Side-chain requirements for a minibinder against the PTS mannose transporter subunit IIAB

A protein surface that mixes exposed hydrocarbon with charged groups poses a chemical problem: a binder must cover the first without stripping water from the second and offering nothing in return. The site considered here, on subunit IIAB of the PTS mannose transporter, is such a surface, with aliphatic residues on a helix lying near loops that carry arginine and histidine.

The target sequence is: MAIIATRIDGRLIHGQVANLWTTKLNIGRIMVIDDAVAQNDIEKQGLKLACPPGVKLSILPIEKAANNIKEGKYDSQRLLIVARRPENFLRLVEYGVELPELNVGNMSQTPETRSVTRSINVVDKDIADFDALAAKGVKLFAQMVPGDSPKDFMPLLDKVR

The starting design is a helical minibinder of 65 residues: VTLPPMTPAELPSDIERIKGAGLSLATVRELIRFFEERRAAYGPDPHEDRILRVLLYLEREYERQ

The predicted pose of the binder on its target:
């Protein structure tokens, strides 16, 4: 199976954290799924510079990412899929990609967010999208770095409803 | 916050990797803004700060030509 891990990260590629995950899981390719980033040449170049050495990078619109995965284009590779928000993964699932689990790693704080943990900050739209993912059978867990014990995410989310 | 440009002696492998990308001055300036905006939004990151310092070095080298 091509997909080794799926992770929400507000920075998309968070330097040292991305390196820890790619090393621990022997990842060959990070795939960023984001319609806006996929259309932004400078942002793509910046993310390419930030990507860990020895790891390939794909930055794709969400539907194209789903179609490429379903067509088997990455079947010989170990793939980490990253996005900023639960919506991106919900859309990936709606396009027919099976996701047994999703790591809620980091979601950035803004004046509009409520904190689920110090590193995970959400608005009401995120909560609805997490509920939709859970309803589709995706197991949501929170783990910032591989050395942490994973925690079930939905009980944490209940604290900010 | 201002970061100093990287000196040639500090991190030669980072300079070689980014210089090997063949970036135009215009692209270097856009990437400086990209990393500065990330730094403002998400806080400093040691890896990205090294990249930003290399980009600032490249900007200065272009301006000397």
């Amino acid at each position: 199976m091509a997909i080794i891990a799926t992770r929400i990260d507000g920075r998309l590629i968070h330097g040292q954290v991305a390196n820890l995950w790619t090393t621990k899981l022997n990842i060959g390719r990070i795939m960023v799924i984001d319609d806006a980033v996929a259309q932004n040449d400078i942002e793509k170049q910046g993310l390419k510079l930030a990507c860990p050495p020895g790891v390939k990078l794909s930055i794709l619109p969400i539907e194209k990412a789903a179609n490429n995965i379903k067509e088997g284009k990455y079947d010989s590779q170990r793939l980490l899929i990253v996005a900023r928000r639960p919506e991106n993964f919900l859309r990936l699932v709606e396009y027919g990609v099976e996701l047994p689990e999703l790591n809620v790693g980091n979601m950035s704080q803004t004046p509009e967010t409520r904190s689920v943990t110090r590193s995970i900050n959400v608005v009401d739209k995120d909560i609805a999208d997490f509920d939709a993912l859970a309803a589709k059978g995706v197991k949501l867990f929170a783990q910032m770095v591989p050395g942490d014990s994973p925690k079930d995410f939905m009980p944490l989310l209940d604290k900010v409803r | 916050v201002t970061l100093p440009p990287m000196t040639p002696a500090e991190l030669p492998s980072d300079i070689e990797r980014i210089k090997g990308a063949g970036l135009s001055l215009a692209t270097v300036r856009e990437l400086i803004r990209f990393f500065e905006e990330r730094r403002a939004a998400y806080g400093p990151d040691p890896h990205e700060d090294r990249i930003l310092r290399v980009l600032l070095y490249l900007e200065r080298e272009y301006e000397r030509q």

All structures and effects on binding described here are computational predictions that only experiment could confirm. Each round applies one or two mutations to the working design, the best one found up to that point, and is judged against it.

The first round changes binder arginine 17 to phenylalanine and phenylalanine 35 to tyrosine. Arg17, on helix 1, only grazes target Leu49, while Phe35, on helix 2, rests against target Gly46 and Leu49. The modelled interface improves, and both mutations are kept. Phe17 now lies against Leu49, and Tyr35 stays on Gly46 while hydrogen bonding to its backbone. Elsewhere, the backbone of binder Gly43 gains a hydrogen bond to target Arg11. A nonpolar ring suits leucine, and glycine leaves its backbone accessible to a hydroxyl, so either mutation could be responsible.

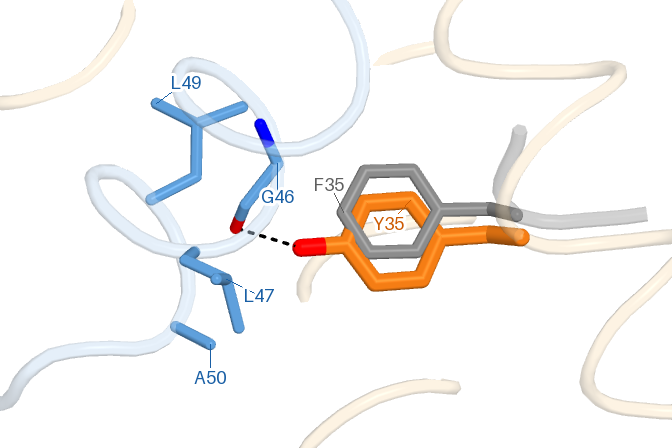
Phenylalanine 35 to tyrosine beside target Gly46 and Leu49, with the old side chain in gray, the new one in orange and target residues in blue. Dashes in these pictures mark polar contacts in a single prediction; the description keeps to bonds found in a majority of the models.

The second round takes binder tyrosine 42 to tryptophan and leucine 55 to tyrosine. Tyr42, on helix 2, touches target Arg11 and Ser108 and hydrogen bonds to that arginine through its own backbone; Leu55, on helix 3, scarcely reaches target Leu49. The variant scores far below the working design. Trp42 spreads onto target Gly10 and Asn106 but loses the hydrogen bond, and Tyr55 meets Leu49 as binder Phe17 leaves it. The larger rings may gain their contacts by displacing better ones.

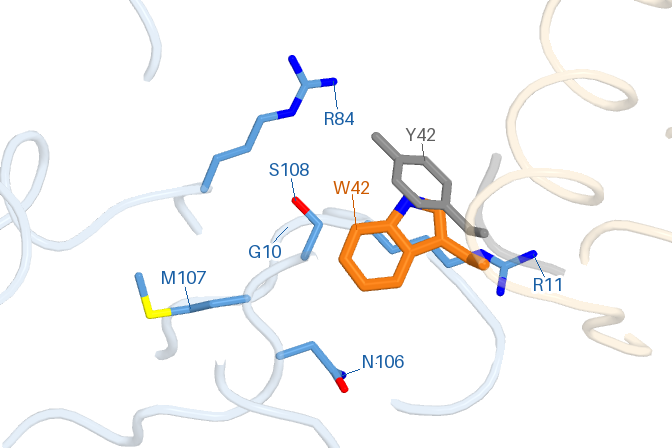
Tyrosine 42 to tryptophan among target Gly10, Arg11, Asn106 and Ser108.

In the third round, the binder mutations are alanine 21 to valine, on helix 1, and leucine 23 to alanine, in the following loop. Ala21 brushes target Gln45, and Leu23 sits against it. The result is about level with the working design, which is retained. Val21 reaches target Leu49, whereas Ala23 holds no lasting contact, so a gain and a loss may cancel.

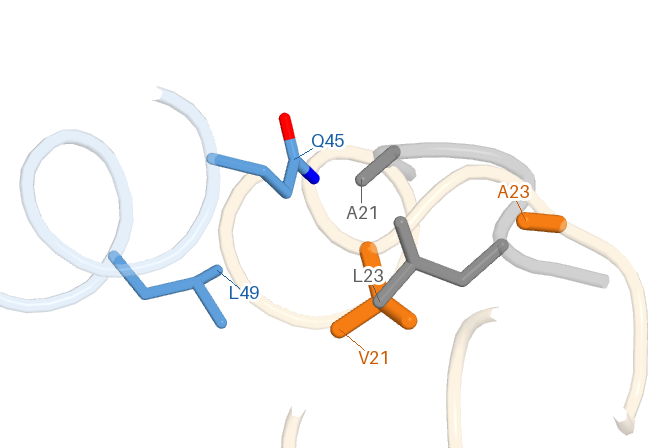
Alanine 21 to valine and leucine 23 to alanine near target Gln45 and Leu49, with the old binder superimposed on the new pose.

The fourth round changes valine 54 to threonine, at a position on binder helix 3 that does not engage the target. Predicted binding is essentially unchanged, and valine stays. Threonine is similar in shape and also makes no persistent contact, which probably explains the indifference.

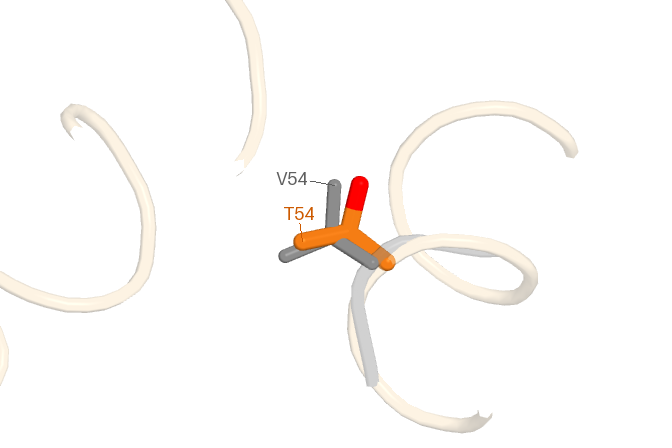
Valine 54 to threonine, with no target residue near enough to be drawn.

The fifth round alters binder helix 2, taking phenylalanine 34 to threonine and arginine 38 to tryptophan. Phe34 covers target Ile42, Glu43 and Gly46. Arg38 hydrogen bonds to the backbone of target Arg11, although it lies near the positive charges of that residue and target Arg84. The variant is expected to be a much weaker binder. Thr34 loses hold of the target, Trp38 only skims Arg11 and Gly46, and binder His47 and Ile51 give up some of their packing. Removal of the ring at 34 is a plausible cause, but cannot be separated from the added bulk at 38.

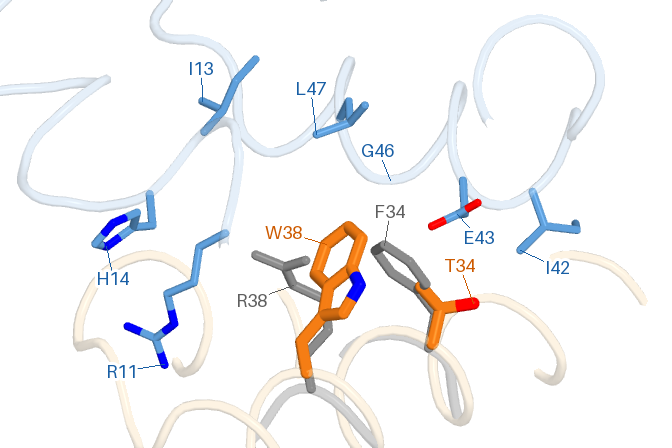
Arginine 38 to tryptophan and phenylalanine 34 to threonine, with target Arg11, Ile42, Glu43 and Gly46.

The sixth round combines leucine 31 to phenylalanine, on binder helix 2, with glutamate 48 to aspartate, on helix 3. Leu31 contacts target Gln45, and Glu48 forms a salt bridge with target Arg11. This pair scores far below the working design. No reliable bound arrangement emerges, so new contacts cannot be assigned. The shorter acid may fail to reach the arginine, or the rigid ring may crowd the target helix.

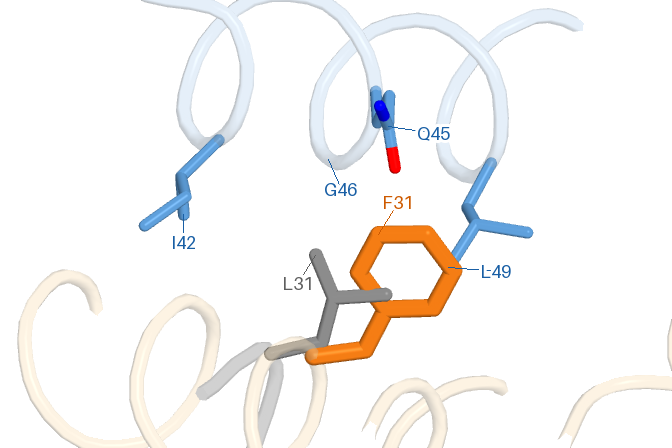
Leucine 31 to phenylalanine near target Ile42, Gln45, Gly46 and Leu49.

In the seventh round, binder phenylalanine 34 to threonine is paired with tyrosine 35 to leucine. Both original rings lie over target Gly46, where Tyr35 also makes its hydrogen bond. Much weaker binding is predicted, and the binder cannot be placed on the target with confidence. Broad aromatic faces may be needed to fill the space above glycine, although neither mutation is tested alone.

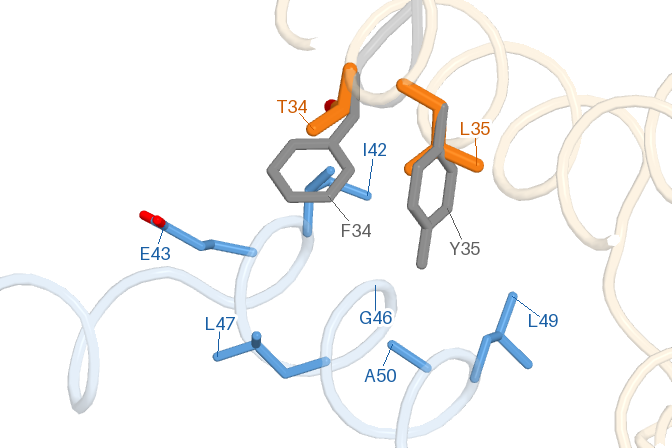
Phenylalanine 34 to threonine and tyrosine 35 to leucine near target Ile42, Gly46 and Leu49, with the variant superimposed on the earlier design's pose.

The eighth round changes only phenylalanine 34 to tyrosine, at the binder ring that spans target Ile42, Glu43 and Gly46. The variant is expected to be a stronger binder and becomes the working design. Tyr34 covers the same residues, while binder Leu23 slips off target Gln45. A hydroxyl may suit the polar surroundings of Glu43, but no new hydrogen bond appears, and the contacts do not account for the gain.

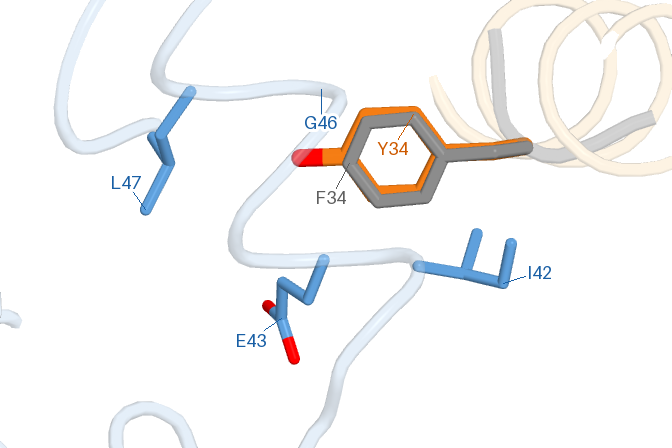
Phenylalanine 34 to tyrosine beside target Ile42, Glu43 and Gly46.

The ninth round takes binder leucine 11 to arginine and tyrosine 42 to histidine. Leu11 lies in a loop with no regular target contact, while Tyr42 meets target Arg11 and Ser108. The modelled interface improves, and both mutations are carried forward. His42 keeps the packing and backbone hydrogen bond with target Arg11 but leaves Ser108. Binder Phe17 gains contact with target Pro53, and binder Leu23 returns to target Gln45. The smaller ring may let the binder settle more closely, though an indirect effect of its new arginine, which stays off the target, cannot be excluded.

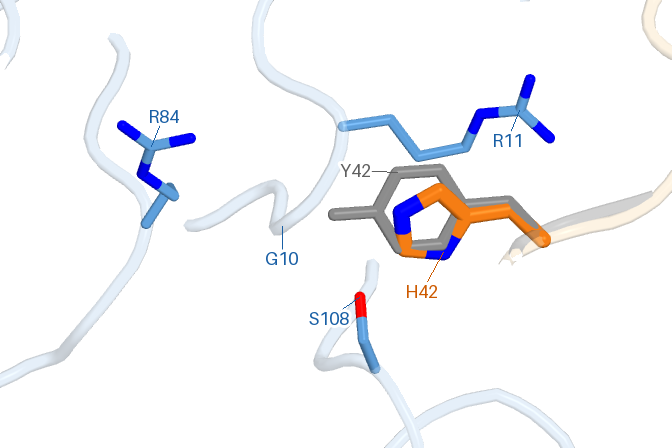
Tyrosine 42 to histidine among target Gly10, Arg11, Arg84 and Ser108.

The tenth round changes binder phenylalanine 17 to isoleucine, replacing the ring that rests on target Pro53. The variant scores below the working design. Ile17 finds no stable partner, and neighbouring Ile18 loses contact with target Leu49. Hydrophobicity alone appears insufficient here, perhaps because a short, branched side chain lacks the reach of the ring.

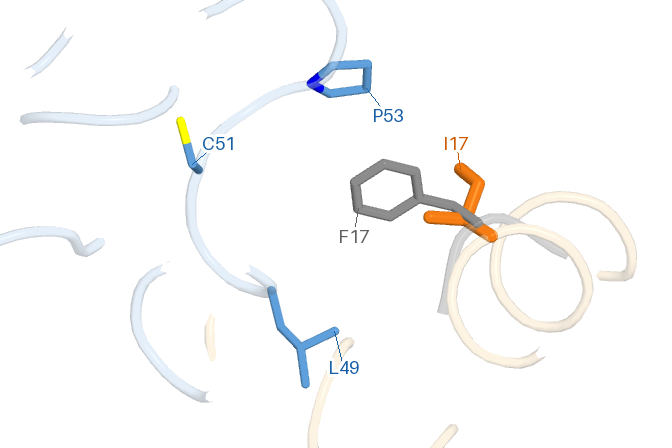
Phenylalanine 17 to isoleucine near target Leu49, Cys51 and Pro53.

The mutation in the eleventh round is isoleucine 51 to methionine, where binder helix 3 meets target Leu49 and Ala50. The modelled interface deteriorates sharply. Met51 retains only Leu49, and binder Phe17, Ile18 and Tyr35 all lose packing, despite new hydrogen bonds elsewhere to target His14 and Gln16. The compact, branched isoleucine probably seats the binder in a way that flexible methionine does not.

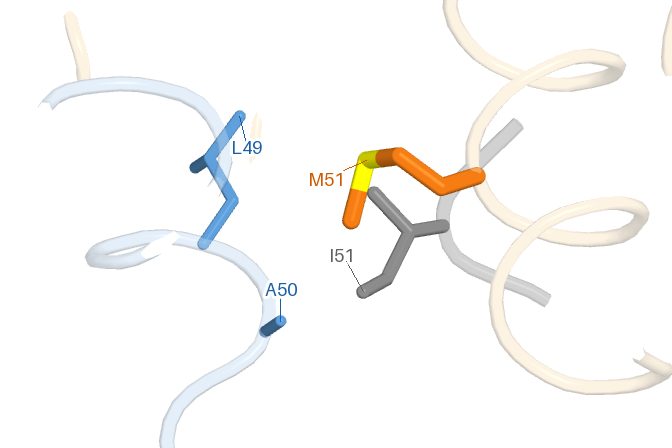
Isoleucine 51 to methionine beside target Leu49 and Ala50.

The twelfth round changes binder histidine 42 to glutamine, at the residue that lies against target Arg11 and bonds to it through the backbone. The two designs score about equally, and histidine remains. Gln42 preserves both interactions and adds a hydrogen bond to target Ser108. That bond may bring little because it replaces similar bonds to water.

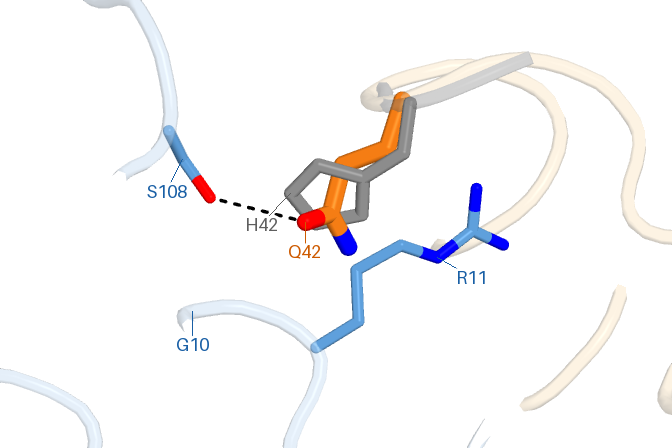
Histidine 42 to glutamine with target Gly10, Arg11 and Ser108.

The thirteenth round takes binder leucine 23 to asparagine and glutamate 30 to arginine. Leu23 touches target Gln45, and Glu30, on helix 2, leans on target Ile42. The variant is expected to be a far weaker binder. Arg30 still meets Ile42, but Asn23 disengages, and more distant contacts rearrange, including loss of the hydrogen bond from binder Asp45 to target Gly15. Either the lost nonpolar contact or the charge reversal could be shifting the binder.

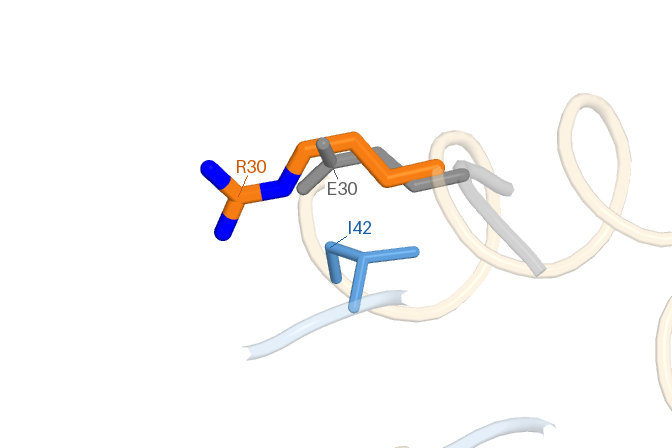
Glutamate 30 to arginine beside target Ile42.

The fourteenth round changes binder arginine 38 to proline. Arg38 lies along target Arg11 and hydrogen bonds to its backbone, despite their like charges. Predicted binding holds roughly steady, and the mutation is not adopted. Pro38 hardly reaches the target arginine, and binder His42 moves from it to target Ser108, while binder Asp45 engages target His14. Relief of repulsion and the new contacts may offset the losses, even though proline usually strains a helix.

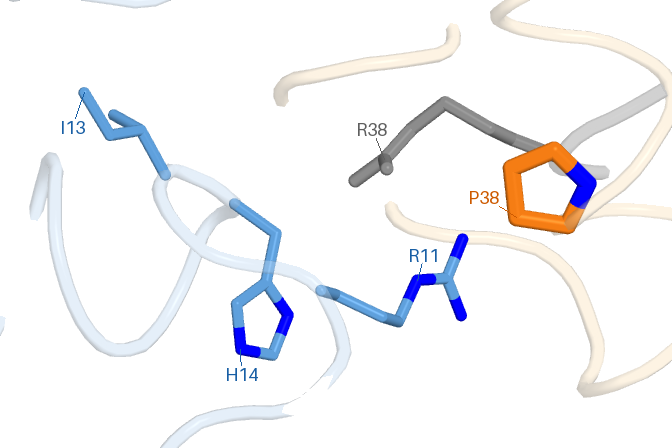
Arginine 38 to proline near target Arg11, Ile13 and His14.

The fifteenth round pairs binder histidine 42 to arginine with glutamate 48 to aspartate. Both original residues engage target Arg11, and Glu48 also touches target His14. The variant scores far below the working design and yields no trustworthy bound structure. A new positive charge facing the target arginine and a shortened salt-bridge partner could each be harmful. Asp48 has now appeared in two variants with uncertain placement, which casts suspicion on it without isolating it.

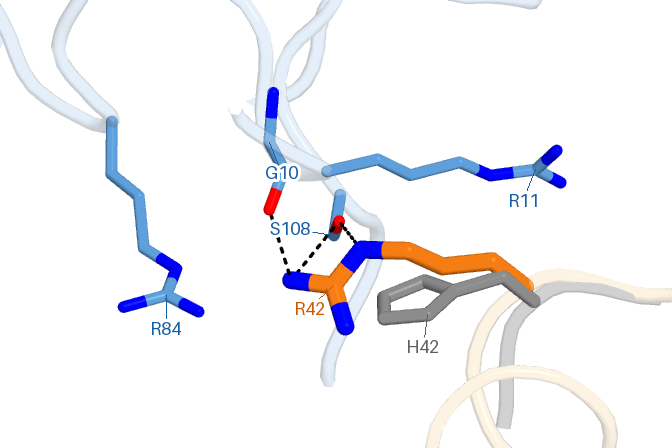
Histidine 42 to arginine with target Gly10, Arg11, Arg84 and Ser108.

In the sixteenth round, the binder mutations are glutamate 30 to leucine and arginine 38 to tryptophan, at residues that contact target Ile42 and Arg11, respectively. The modelled interface deteriorates greatly. Leu30 keeps Ile42, and Trp38 lies against target Arg11 and Arg84 without the former hydrogen bond, while contacts from binder Phe17, Asp45 and His47 are lost. Since proline is tolerated at 38, the bulk of tryptophan or the loss of the acid at 30 is a likelier cause than the missing bond.

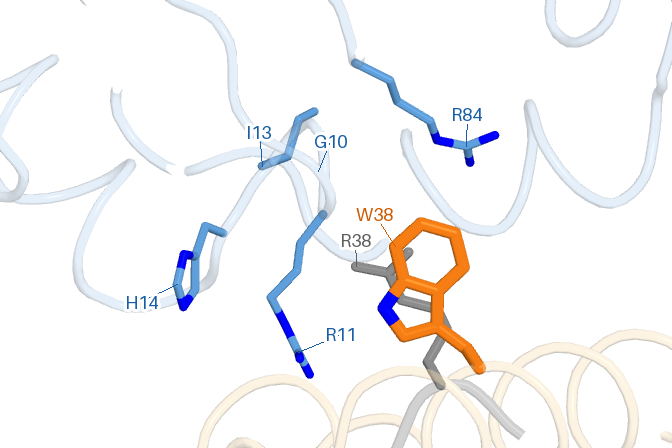
Arginine 38 to tryptophan among target Arg11, Ile13, His14 and Arg84.

The seventeenth round changes binder alanine 21 to asparagine and aspartate 45 to tyrosine. Ala21 lightly touches target Gln45 and Leu49, while Asp45, in the loop before helix 3, hydrogen bonds to the backbone of target Gly15. The variant is expected to be a much weaker binder. Asn21 remains peripheral, and Tyr45 trades the hydrogen bond for contact with target Arg11 and His14, as binder His47 parts from target His14 and Ala18. The ring may disrupt a close polar fit, although Asn21 could contribute.

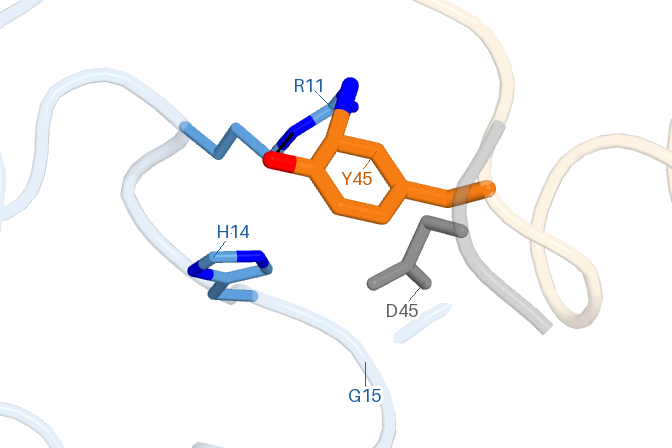
Aspartate 45 to tyrosine beside target Arg11, His14 and Gly15.

The best design overall is the one from the ninth round, carrying leucine 11 to arginine, arginine 17 to phenylalanine, phenylalanine 34 to tyrosine, phenylalanine 35 to tyrosine and tyrosine 42 to histidine. It scores far above the starting design, and its interface is predicted with confidence.

Its sequence is: VTLPPMTPAERPSDIEFIKGAGLSLATVRELIRYYEERRAAHGPDPHEDRILRVLLYLEREYERQ

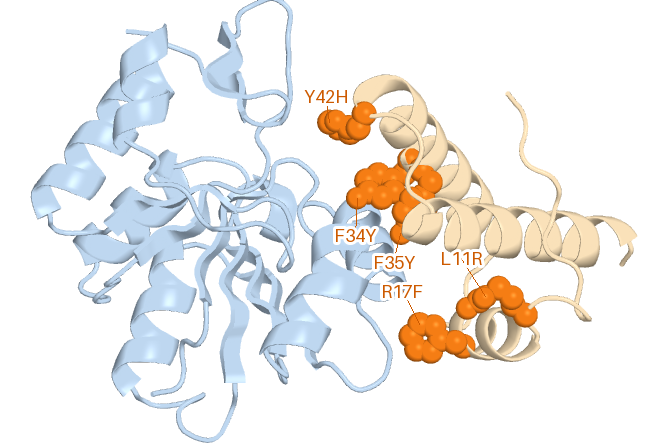
The whole final complex, with the target in pale blue, the binder in pale orange and side chains that differ from the start as orange spheres.

Along the target stretch from Ile42 to Pro53, the predictions favor aromatic and aliphatic side chains of particular shapes. Single mutations in the binder support tyrosine over phenylalanine at 34, phenylalanine over isoleucine at 17 and, most strongly, isoleucine over methionine at 51. Binder Tyr35, bonded to the backbone of target Gly46, and binder Leu23 and Leu31, against target Gln45, extend this surface, though their support comes from paired mutations.

Around target Arg11, His14 and Gly15, the predictions favor a polar arrangement on the binder: glutamate at 48 for the salt bridge, aspartate at 45 for the hydrogen bond to the target backbone, His47 packed alongside, and histidine or glutamine at 42. Position 54 tolerates threonine, and the arginine at 38 appears replaceable. With the caution due to paired mutations, the predictions argue against tryptophan at 38 or 42, tyrosine at 45, arginine at 42, a shorter acid at 48, replacing the glutamate at 30 and removing the rings at 34 and 35. Added contacts bring no predicted benefit when they cost the binder its fit across the rest of the site.